# Charge and packing at a nanobody–endonuclease interface

The site on this endonuclease posed a problem of mixed chemistry. Built largely from loops and a short strand, it placed acidic and basic side chains close to prolines and leucines, so a binder had to cover nonpolar surface without stranding charged groups away from water. Both the structures and the effect of each swap on binding came from computation, not experiment.

Target sequence: MIHPKLEIVPTDSCIEWTGAHHKNGYGVISLNRKVAHELGVSRVQFVHRASYMQHKGPIPSGLVVRHTCDNKRCYNPEHLLLGTQKDNADDAVERGLSKRN

Starting nanobody: QVQLVESGGGLVQAGGSLRLSCAASGFSISKLNPRWYRQAPGKEREWVAAIYSGNGKTYYADSVKGRFTISRDNAKNTVYLQMNSLKPEDTAVYYCNVRKDEIGRGPYDYWGQGTQVTVSA

Predicted structure:
Amino acid sequence: MIHPKLEIVPTDSCIEWTGAHHKNGYGVISLNRKVAHELGVSRVQFVHRASYMQHKGPIPSGLVVRHTCDNKRCYNPEHLLLGTQKDNADDAVERGLSKRN
Amino acid sequence: QVQLVESGGGLVQAGGSLRLSCAASGFSISKLNPRWYRQAPGKEREWVAAIYSGNGKTYYADSVKGRFTISRDNAKNTVYLQMNSLKPEDTAVYYCNVRKDEIGRGPYDYWGQGTQVTVSA
């Protein structure tokens, strides 16, 4: 389990993050230090990336997590897919957050 | 050819059990997240259960929680729905579904043709 706030029932509707968000519109969540260390990621994560990791598994190197619903605050894993960095310019910021500290 | 085929439906008395199967061909389900839906006459199709490959967790609609169990057998490329303590309101056509991501393209949903479950009072 990556974060208890990510334990949701992945139905068909958007599940919108109501916590903090980055100025680019993506939701942000802080991970426990031990969890972040085990994952090899920074403690601050975009919620959609953390939700993908919790439900669907690791994010392969060179890939980013994109929304199918175009709602930047949605973290429903049913609305999250992998893509390349060229597919979503905002995902370059996301990848930078996931790799730092 | 990509295909999902449901089986195991039938007529059962209230309180009884059925086990549905969804056999996949043309692709592997091992890294996908299969789902069960159902549609009763005159009603919208509703989500019933899901099993996620990334965390191994199962999820259920409130109406079936504690009575239904979704599972998978990756060696047989098959998803199951064990339905216990069946009620007349569980009467529906049951469908399995997988969503397959293609990088650079949008996701695609694959649906089976469904299997009828009828629960008599």

Residues were numbered sequentially along each chain, not by an antibody scheme. Every swap was made in the nanobody, and each design was compared with the parent sequence, meaning the best one found up to that point.

In the starting model, the nanobody's framework residues Tyr37 and Trp47 met the target's Asp12 and its Val9 and Thr11, respectively. CDR1 and CDR2 faced the acidic residues and neighbouring loops, while CDR3 lay over the region around the target's Leu81.

## R35F

Arg35, in CDR1, formed salt bridges with the target's Asp12 and Glu78 and also lay against Glu78. Its replacement by phenylalanine was predicted to be severely damaging. No reliable bound arrangement emerged, probably because an uncharged ring could not compensate the carboxylates.

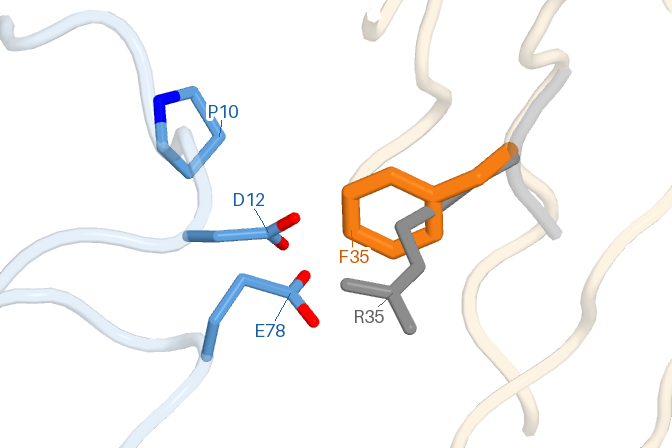
R35F overlaid on the parent's pose, with the old side chain in gray, the new one in orange and target residues Pro10, Asp12 and Glu78 in blue. Only one of the repeated predictions is pictured each time, with dashes for its possible hydrogen bonds; the discussion ignores those that don't recur across predictions.

## R35M and Y52F

This design exchanged the same arginine together with Tyr52 of CDR2, which rested on the target's Pro10, His55, Lys56 and Pro77 and hydrogen-bonded to Glu78. The calculation strongly disfavored the pair, and the nanobody could not be placed with confidence. Both swaps removed polar partners of Glu78, although their separate costs were unresolved.

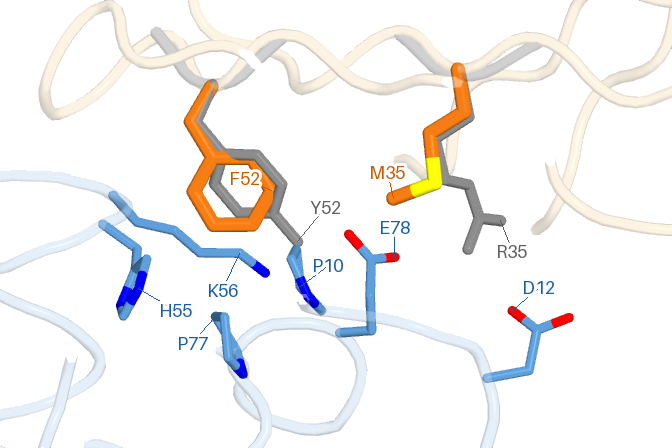
R35M and Y52F overlaid on the parent's pose, near target Asp12, Pro77 and Glu78.

## G104K

Gly104, in CDR3, only grazed the target's Asp87. Lysine here was predicted to be harmless. It too made only marginal contact with Asp87, so the added charge apparently found little use.

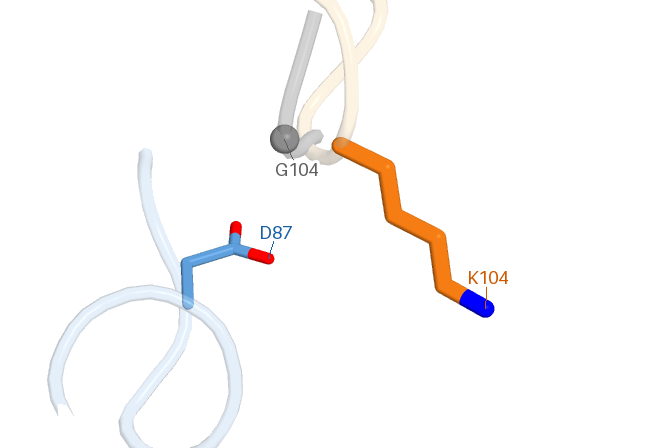
G104K beside target Asp87.

## G104R

The same glycine, at the fringe of the target's Asp87, was next changed to arginine. Predicted binding stayed about level. Arg104 formed salt bridges with Asp87 and Asp90, but it also approached the target's Arg66, and the nanobody's Ile103 lost contact with Gly83. Repulsion and lost packing may have cancelled the attraction.

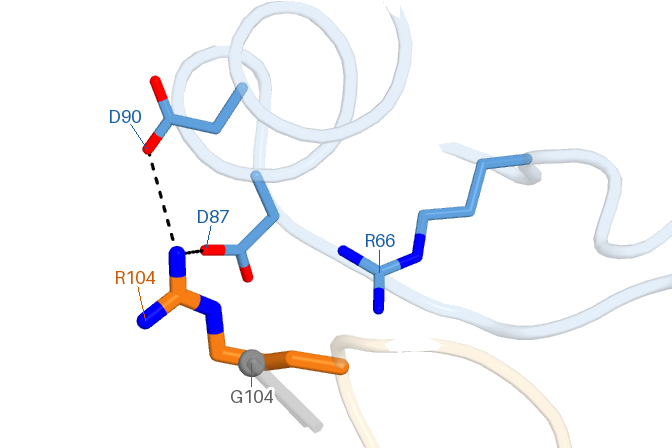
G104R among target Arg66, Asp87 and Asp90.

## N55A

Asn55 of CDR2, which lightly brushed the target's Gln54 and His55, was shortened to alanine. The predicted effect was negative, and the binding pose became uncertain. Such slight contacts did not explain the loss.

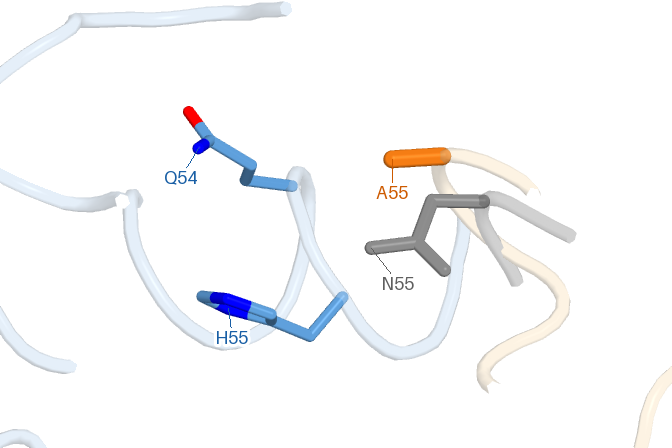
N55A near target Gln54 and His55.

## Y59W

Tyr59, also in CDR2, lay on the target's Pro10. Tryptophan was predicted to be tolerated, with no clear gain. The larger ring covered the target from Glu7 to Pro10. Elsewhere, the nanobody's Asn33 and Arg99 gained packing while Ile103 and Pro107 lost some, suggesting that contact had mostly been redistributed.

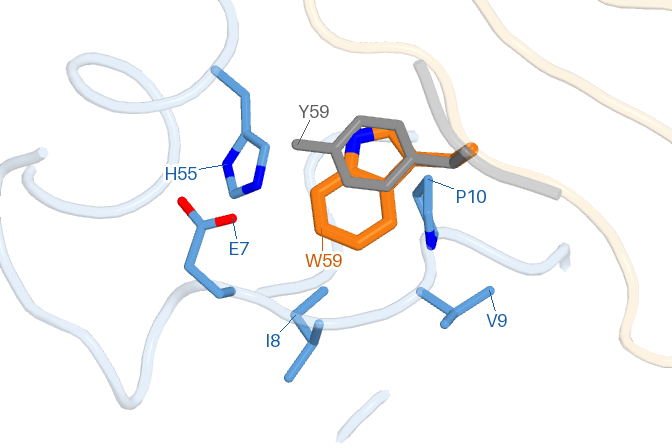
Y59W along target Glu7, Ile8, Val9 and Pro10.

## G54Y and P107Y

Gly54 in CDR2 scarcely reached the target's His55, Lys56 and Gly57, while Pro107 in CDR3 sat against Thr68 and Leu81. Changing both to tyrosine was predicted to be advantageous, and this design became the parent sequence.

Tyr54 spread across the target loop from His55 to Pro58, and Tyr107 kept the proline's partners. The nanobody's Arg99 gained a hydrogen bond to Thr68 and packing on Leu81, and Tyr52 settled against Glu78, although Ile103 left Gly83. Covering the loop was a plausible source of the gain, but neither swap was tested alone.

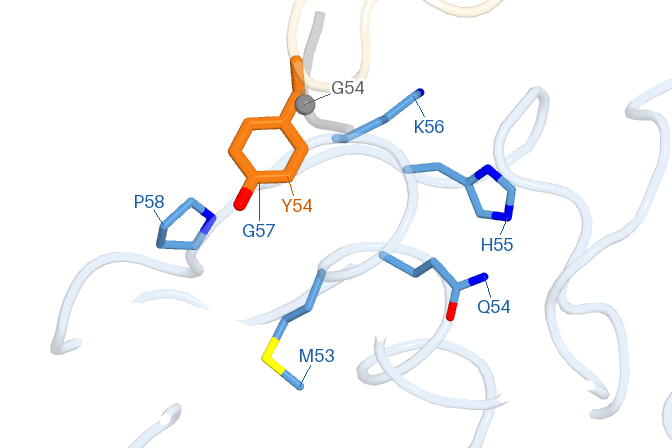
G54Y against target His55, Lys56, Gly57 and Pro58.

## R35G

In the new parent, Arg35 lay against the target's Glu78 and formed a salt bridge with it. The glycine variant was expected to be a much weaker binder, and it had no well-defined pose. Deleting the side chain presumably sacrificed both charge pairing and packing.

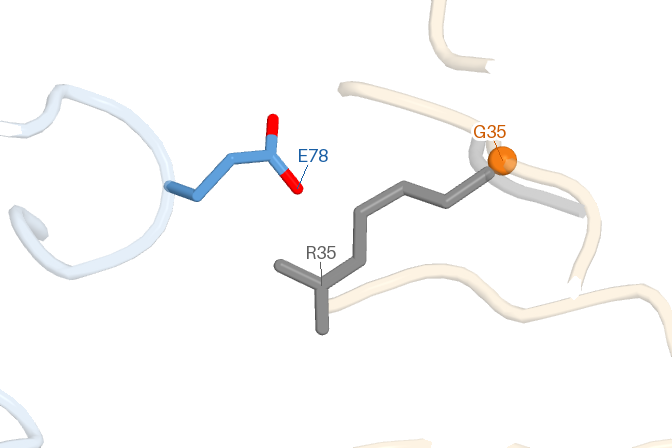
R35G overlaid on the parent's pose beside target Glu78.

## R35L

Leucine was then tried in place of the arginine paired with the target's Glu78. The predicted effect was strongly negative, again without a dependable complex. As with phenylalanine, nonpolar bulk seemed a poor substitute for a positive charge.

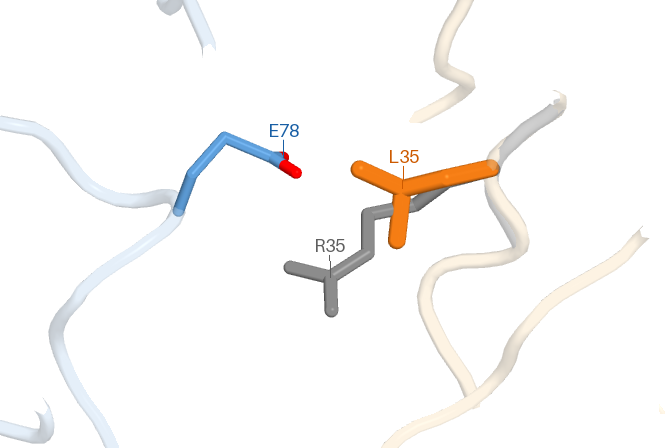
R35L overlaid on the parent's pose beside target Glu78.

## Y52G and G104K

Tyr52 sat among the target's Pro10, His55, Lys56, Pro77 and Glu78, hydrogen-bonding to the side chain and backbone of the last. The backbone of Gly104 now hydrogen-bonded to the target's Asp87. Swapping them for glycine and lysine, respectively, was predicted to be very harmful, and no credible pose was found. Since G104K had been neutral in the earlier parent, loss of the ring was the likelier cause.

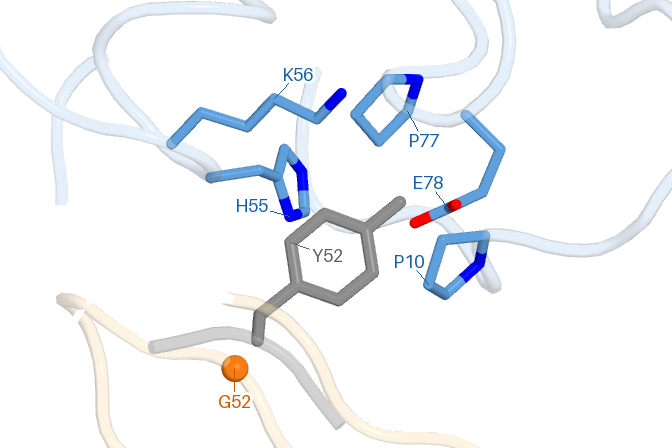
Y52G among target Pro10, His55, Lys56, Pro77 and Glu78.

## Y107D

Tyr107 rested on the target's Thr68 and Leu81. An aspartate in its place was neither favored nor disfavored by the calculation, and the parent was retained. Asp107 touched the same residues, although the nanobody's Asp101 lost a hydrogen bond to the backbone of Leu82. An aromatic ring therefore appeared dispensable at position 107.

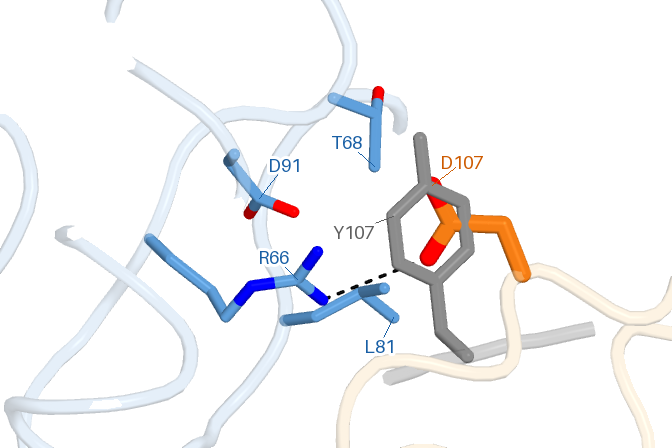
Y107D near target Arg66, Thr68, Leu81 and Asp91.

## Y59N and G104S

Tyr59, lying over the target's Val9 and Pro10, became asparagine, and Gly104, with its backbone bond to Asp87, became serine. Together they were predicted to be highly damaging, leaving the pose unresolved. Position 104 had accepted larger residues before, which cast suspicion on the loss of aromatic cover at position 59 without establishing it.

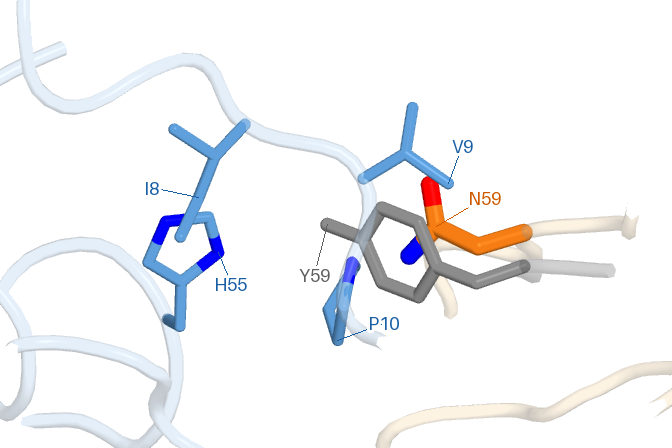
Y59N beside target Ile8, Val9, Pro10 and His55.

## Y52N

Here Tyr52 alone was changed, from its seat between the target's Pro10, His55, Lys56, Pro77 and Glu78. The asparagine variant was expected to be a weaker binder. Asn52 made only a hydrogen bond to the backbone of His55, and the nanobody's Arg99 and Asp101 lost contacts with Thr68, Leu81 and Leu82. Salt bridges gained from Arg35 to the target's Asp12 and from Asp101 to its Lys56 apparently could not make up for the ring.

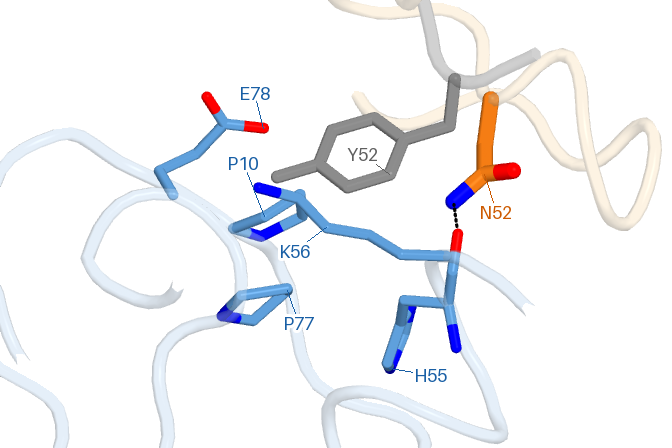
Y52N among target Pro10, His55, Lys56, Pro77 and Glu78.

## N55D and R99V

Asn55 made glancing contact with the target's Gln54 and His55, whereas Arg99 in CDR3 hydrogen-bonded to Thr68 and leaned on Leu81. The combination of aspartate at 55 and valine at 99 was heavily disfavored by the calculation and gave no trustworthy pose. Both swaps made the nanobody more negative, perhaps a liability at a site bearing several carboxylates, but either could have been responsible.

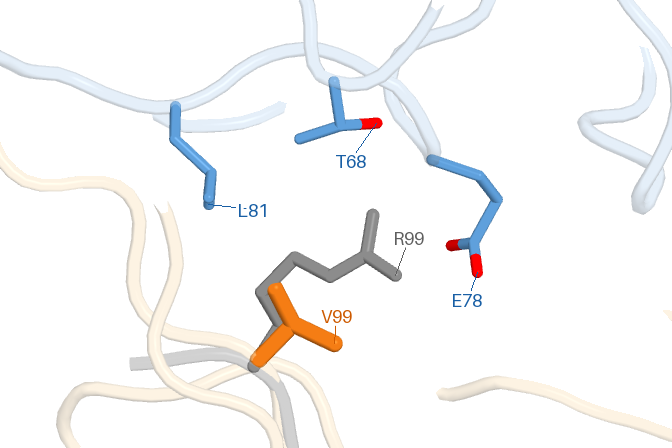
R99V overlaid on the parent's pose near target Thr68, Glu78 and Leu81.

## Y54W

Tyr54 covered the target loop from His55 to Pro58. Enlarging it to tryptophan was predicted to be tolerated but brought no advantage. Trp54 touched the same residues, suggesting that tyrosine already covered the useful surface.

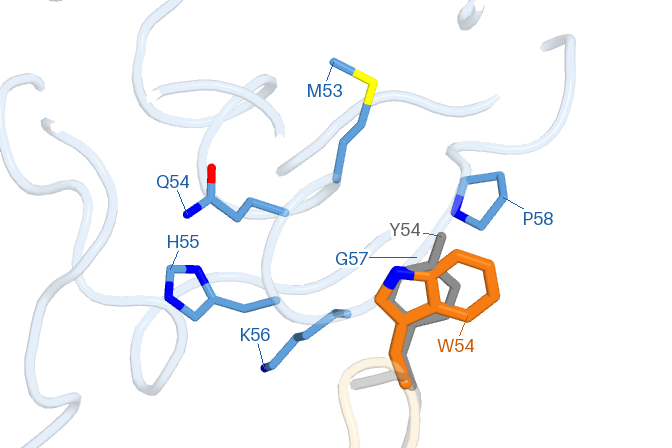
Y54W against target His55, Lys56, Gly57 and Pro58.

## N55T

Asn55, still at the margin of the target's Gln54 and His55, was exchanged for threonine. This swap was predicted to be helpful and was carried into the parent sequence. Thr55 packed against the target's His55. Its branched side chain may have supplied a fit that neither asparagine nor the smaller alanine offered.

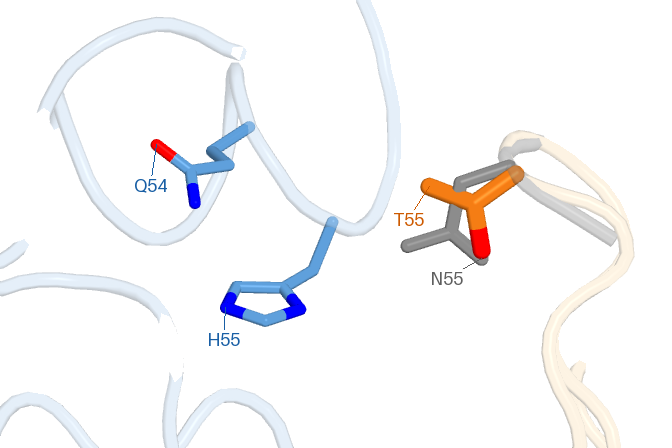
N55T near target Gln54 and His55.

## Y52N in the Thr55 background

In the updated parent, Tyr52 still lay among the target's Pro10, His55, Lys56 and Pro77 and hydrogen-bonded to Glu78. The predicted effect of asparagine was again negative. Asn52 bonded only to the backbone of His55, and the same compensating salt bridges appeared. The nanobody's Thr55 lost its packing on His55, Arg35 its packing on Glu78, and Arg99 its bond to Thr68, so the ring seemed to support its neighbours' contacts too.

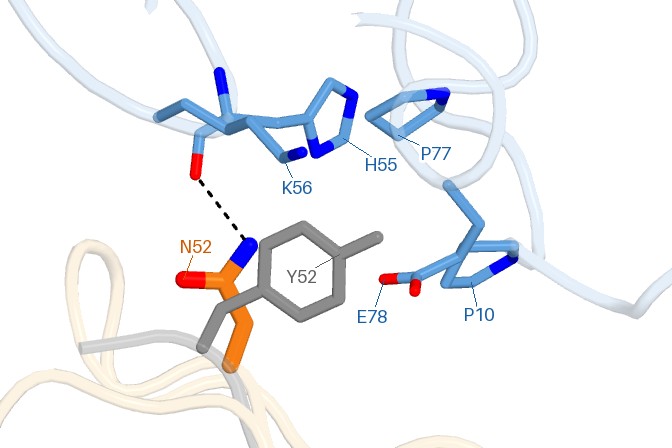
Y52N with target Pro10, His55, Lys56, Pro77 and Glu78.

## R35P

Arg35, still packed and charge-paired with the target's Glu78, was replaced by proline. The calculation disfavored this by a wide margin and yielded no convincing complex. Proline may have strained the backbone, but loss of the charge was the simplest explanation shared by all the swaps at this position.

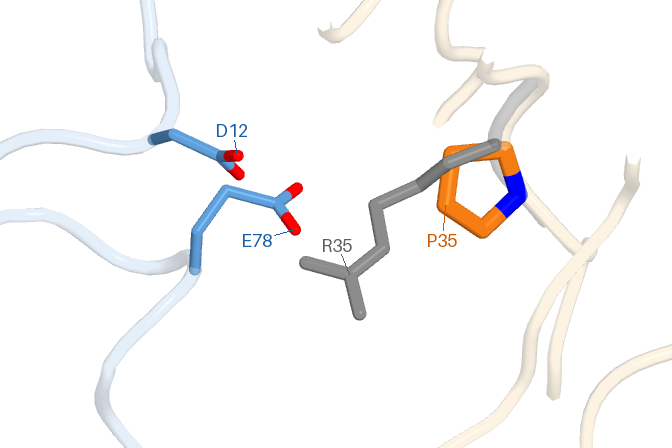
R35P overlaid on the parent's pose near target Asp12 and Glu78.

## Y107R

Tyr107, resting on the target's Thr68 and Leu81, was changed to arginine. The resulting design was expected to be a stronger binder and became the parent sequence.

Arg107 gave up that packing and hydrogen-bonded to the backbone of the target's Glu78 and Leu80, despite lying near the like-charged Lys56. The nanobody's Arg35 and Arg99 both gained salt bridges to Asp12, and Arg35 also bonded to the backbone of Pro10. Meanwhile Arg99 left Thr68, and Tyr52 lost its packing on Glu78. The gain probably came from this reorganized polar network, with arginine donating hydrogen bonds that proline, tyrosine and aspartate had not provided.

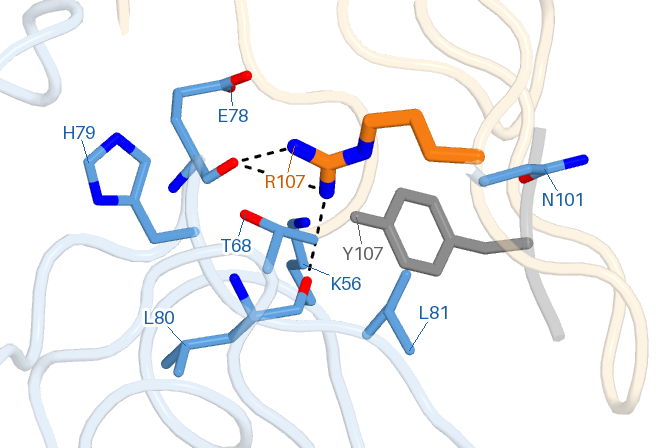
Y107R near target Lys56, Thr68, Glu78, Leu80 and Leu81.

## The resulting nanobody

The best design overall carried G54Y, N55T and P107R, the last reached by way of tyrosine. It was predicted to bind far better than the starting nanobody, with a confidently modelled interface.

Final sequence: QVQLVESGGGLVQAGGSLRLSCAASGFSISKLNPRWYRQAPGKEREWVAAIYSYTGKTYYADSVKGRFTISRDNAKNTVYLQMNSLKPEDTAVYYCNVRKDEIGRGRYDYWGQGTQVTVSA

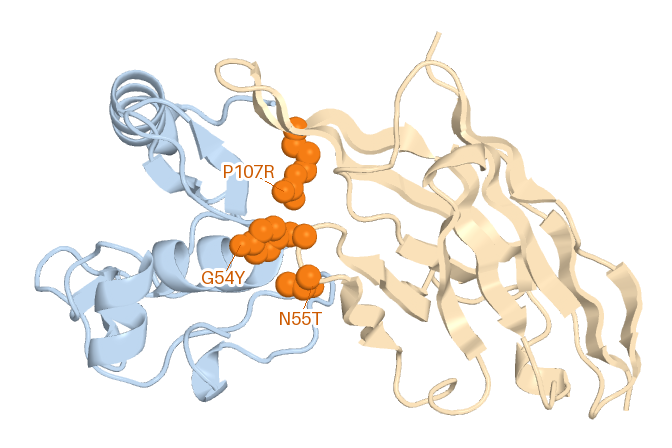
The final complex, with the target in pale blue, the nanobody in pale orange and the side chains that differ from the start as orange spheres.

## What the target asks of a binder

The predictions favored positive charge facing the target's Asp12 and Glu78. In the final model the nanobody's Arg35 and Arg99 paired with both, while Arg107 engaged the nearby backbone. Arg35 had the firmest support, since every uncharged replacement tried was predicted to be severely damaging.

Around this centre, the calculations favored aromatic cover from CDR2: Tyr52 between the target's Pro10 and Pro77 and bonded to Glu78, tyrosine or tryptophan at 54 over the His55–Pro58 loop, and either ring at 59 over Val9 and Pro10. Threonine was preferred at 55. The nanobody's Tyr37, Trp47, Lys57, Asp101 and Ile103 completed the modelled interface but were never varied.

The changes to avoid, on these predictions, were removing the charge at 35, shrinking Tyr52 and trimming position 55 to alanine. Losing the ring at 59 or the arginine at 99 was also suspect, though each was tested only in combination. Larger rings at 54 and 59 and basic residues at 104 brought no predicted gain, even where they added contacts.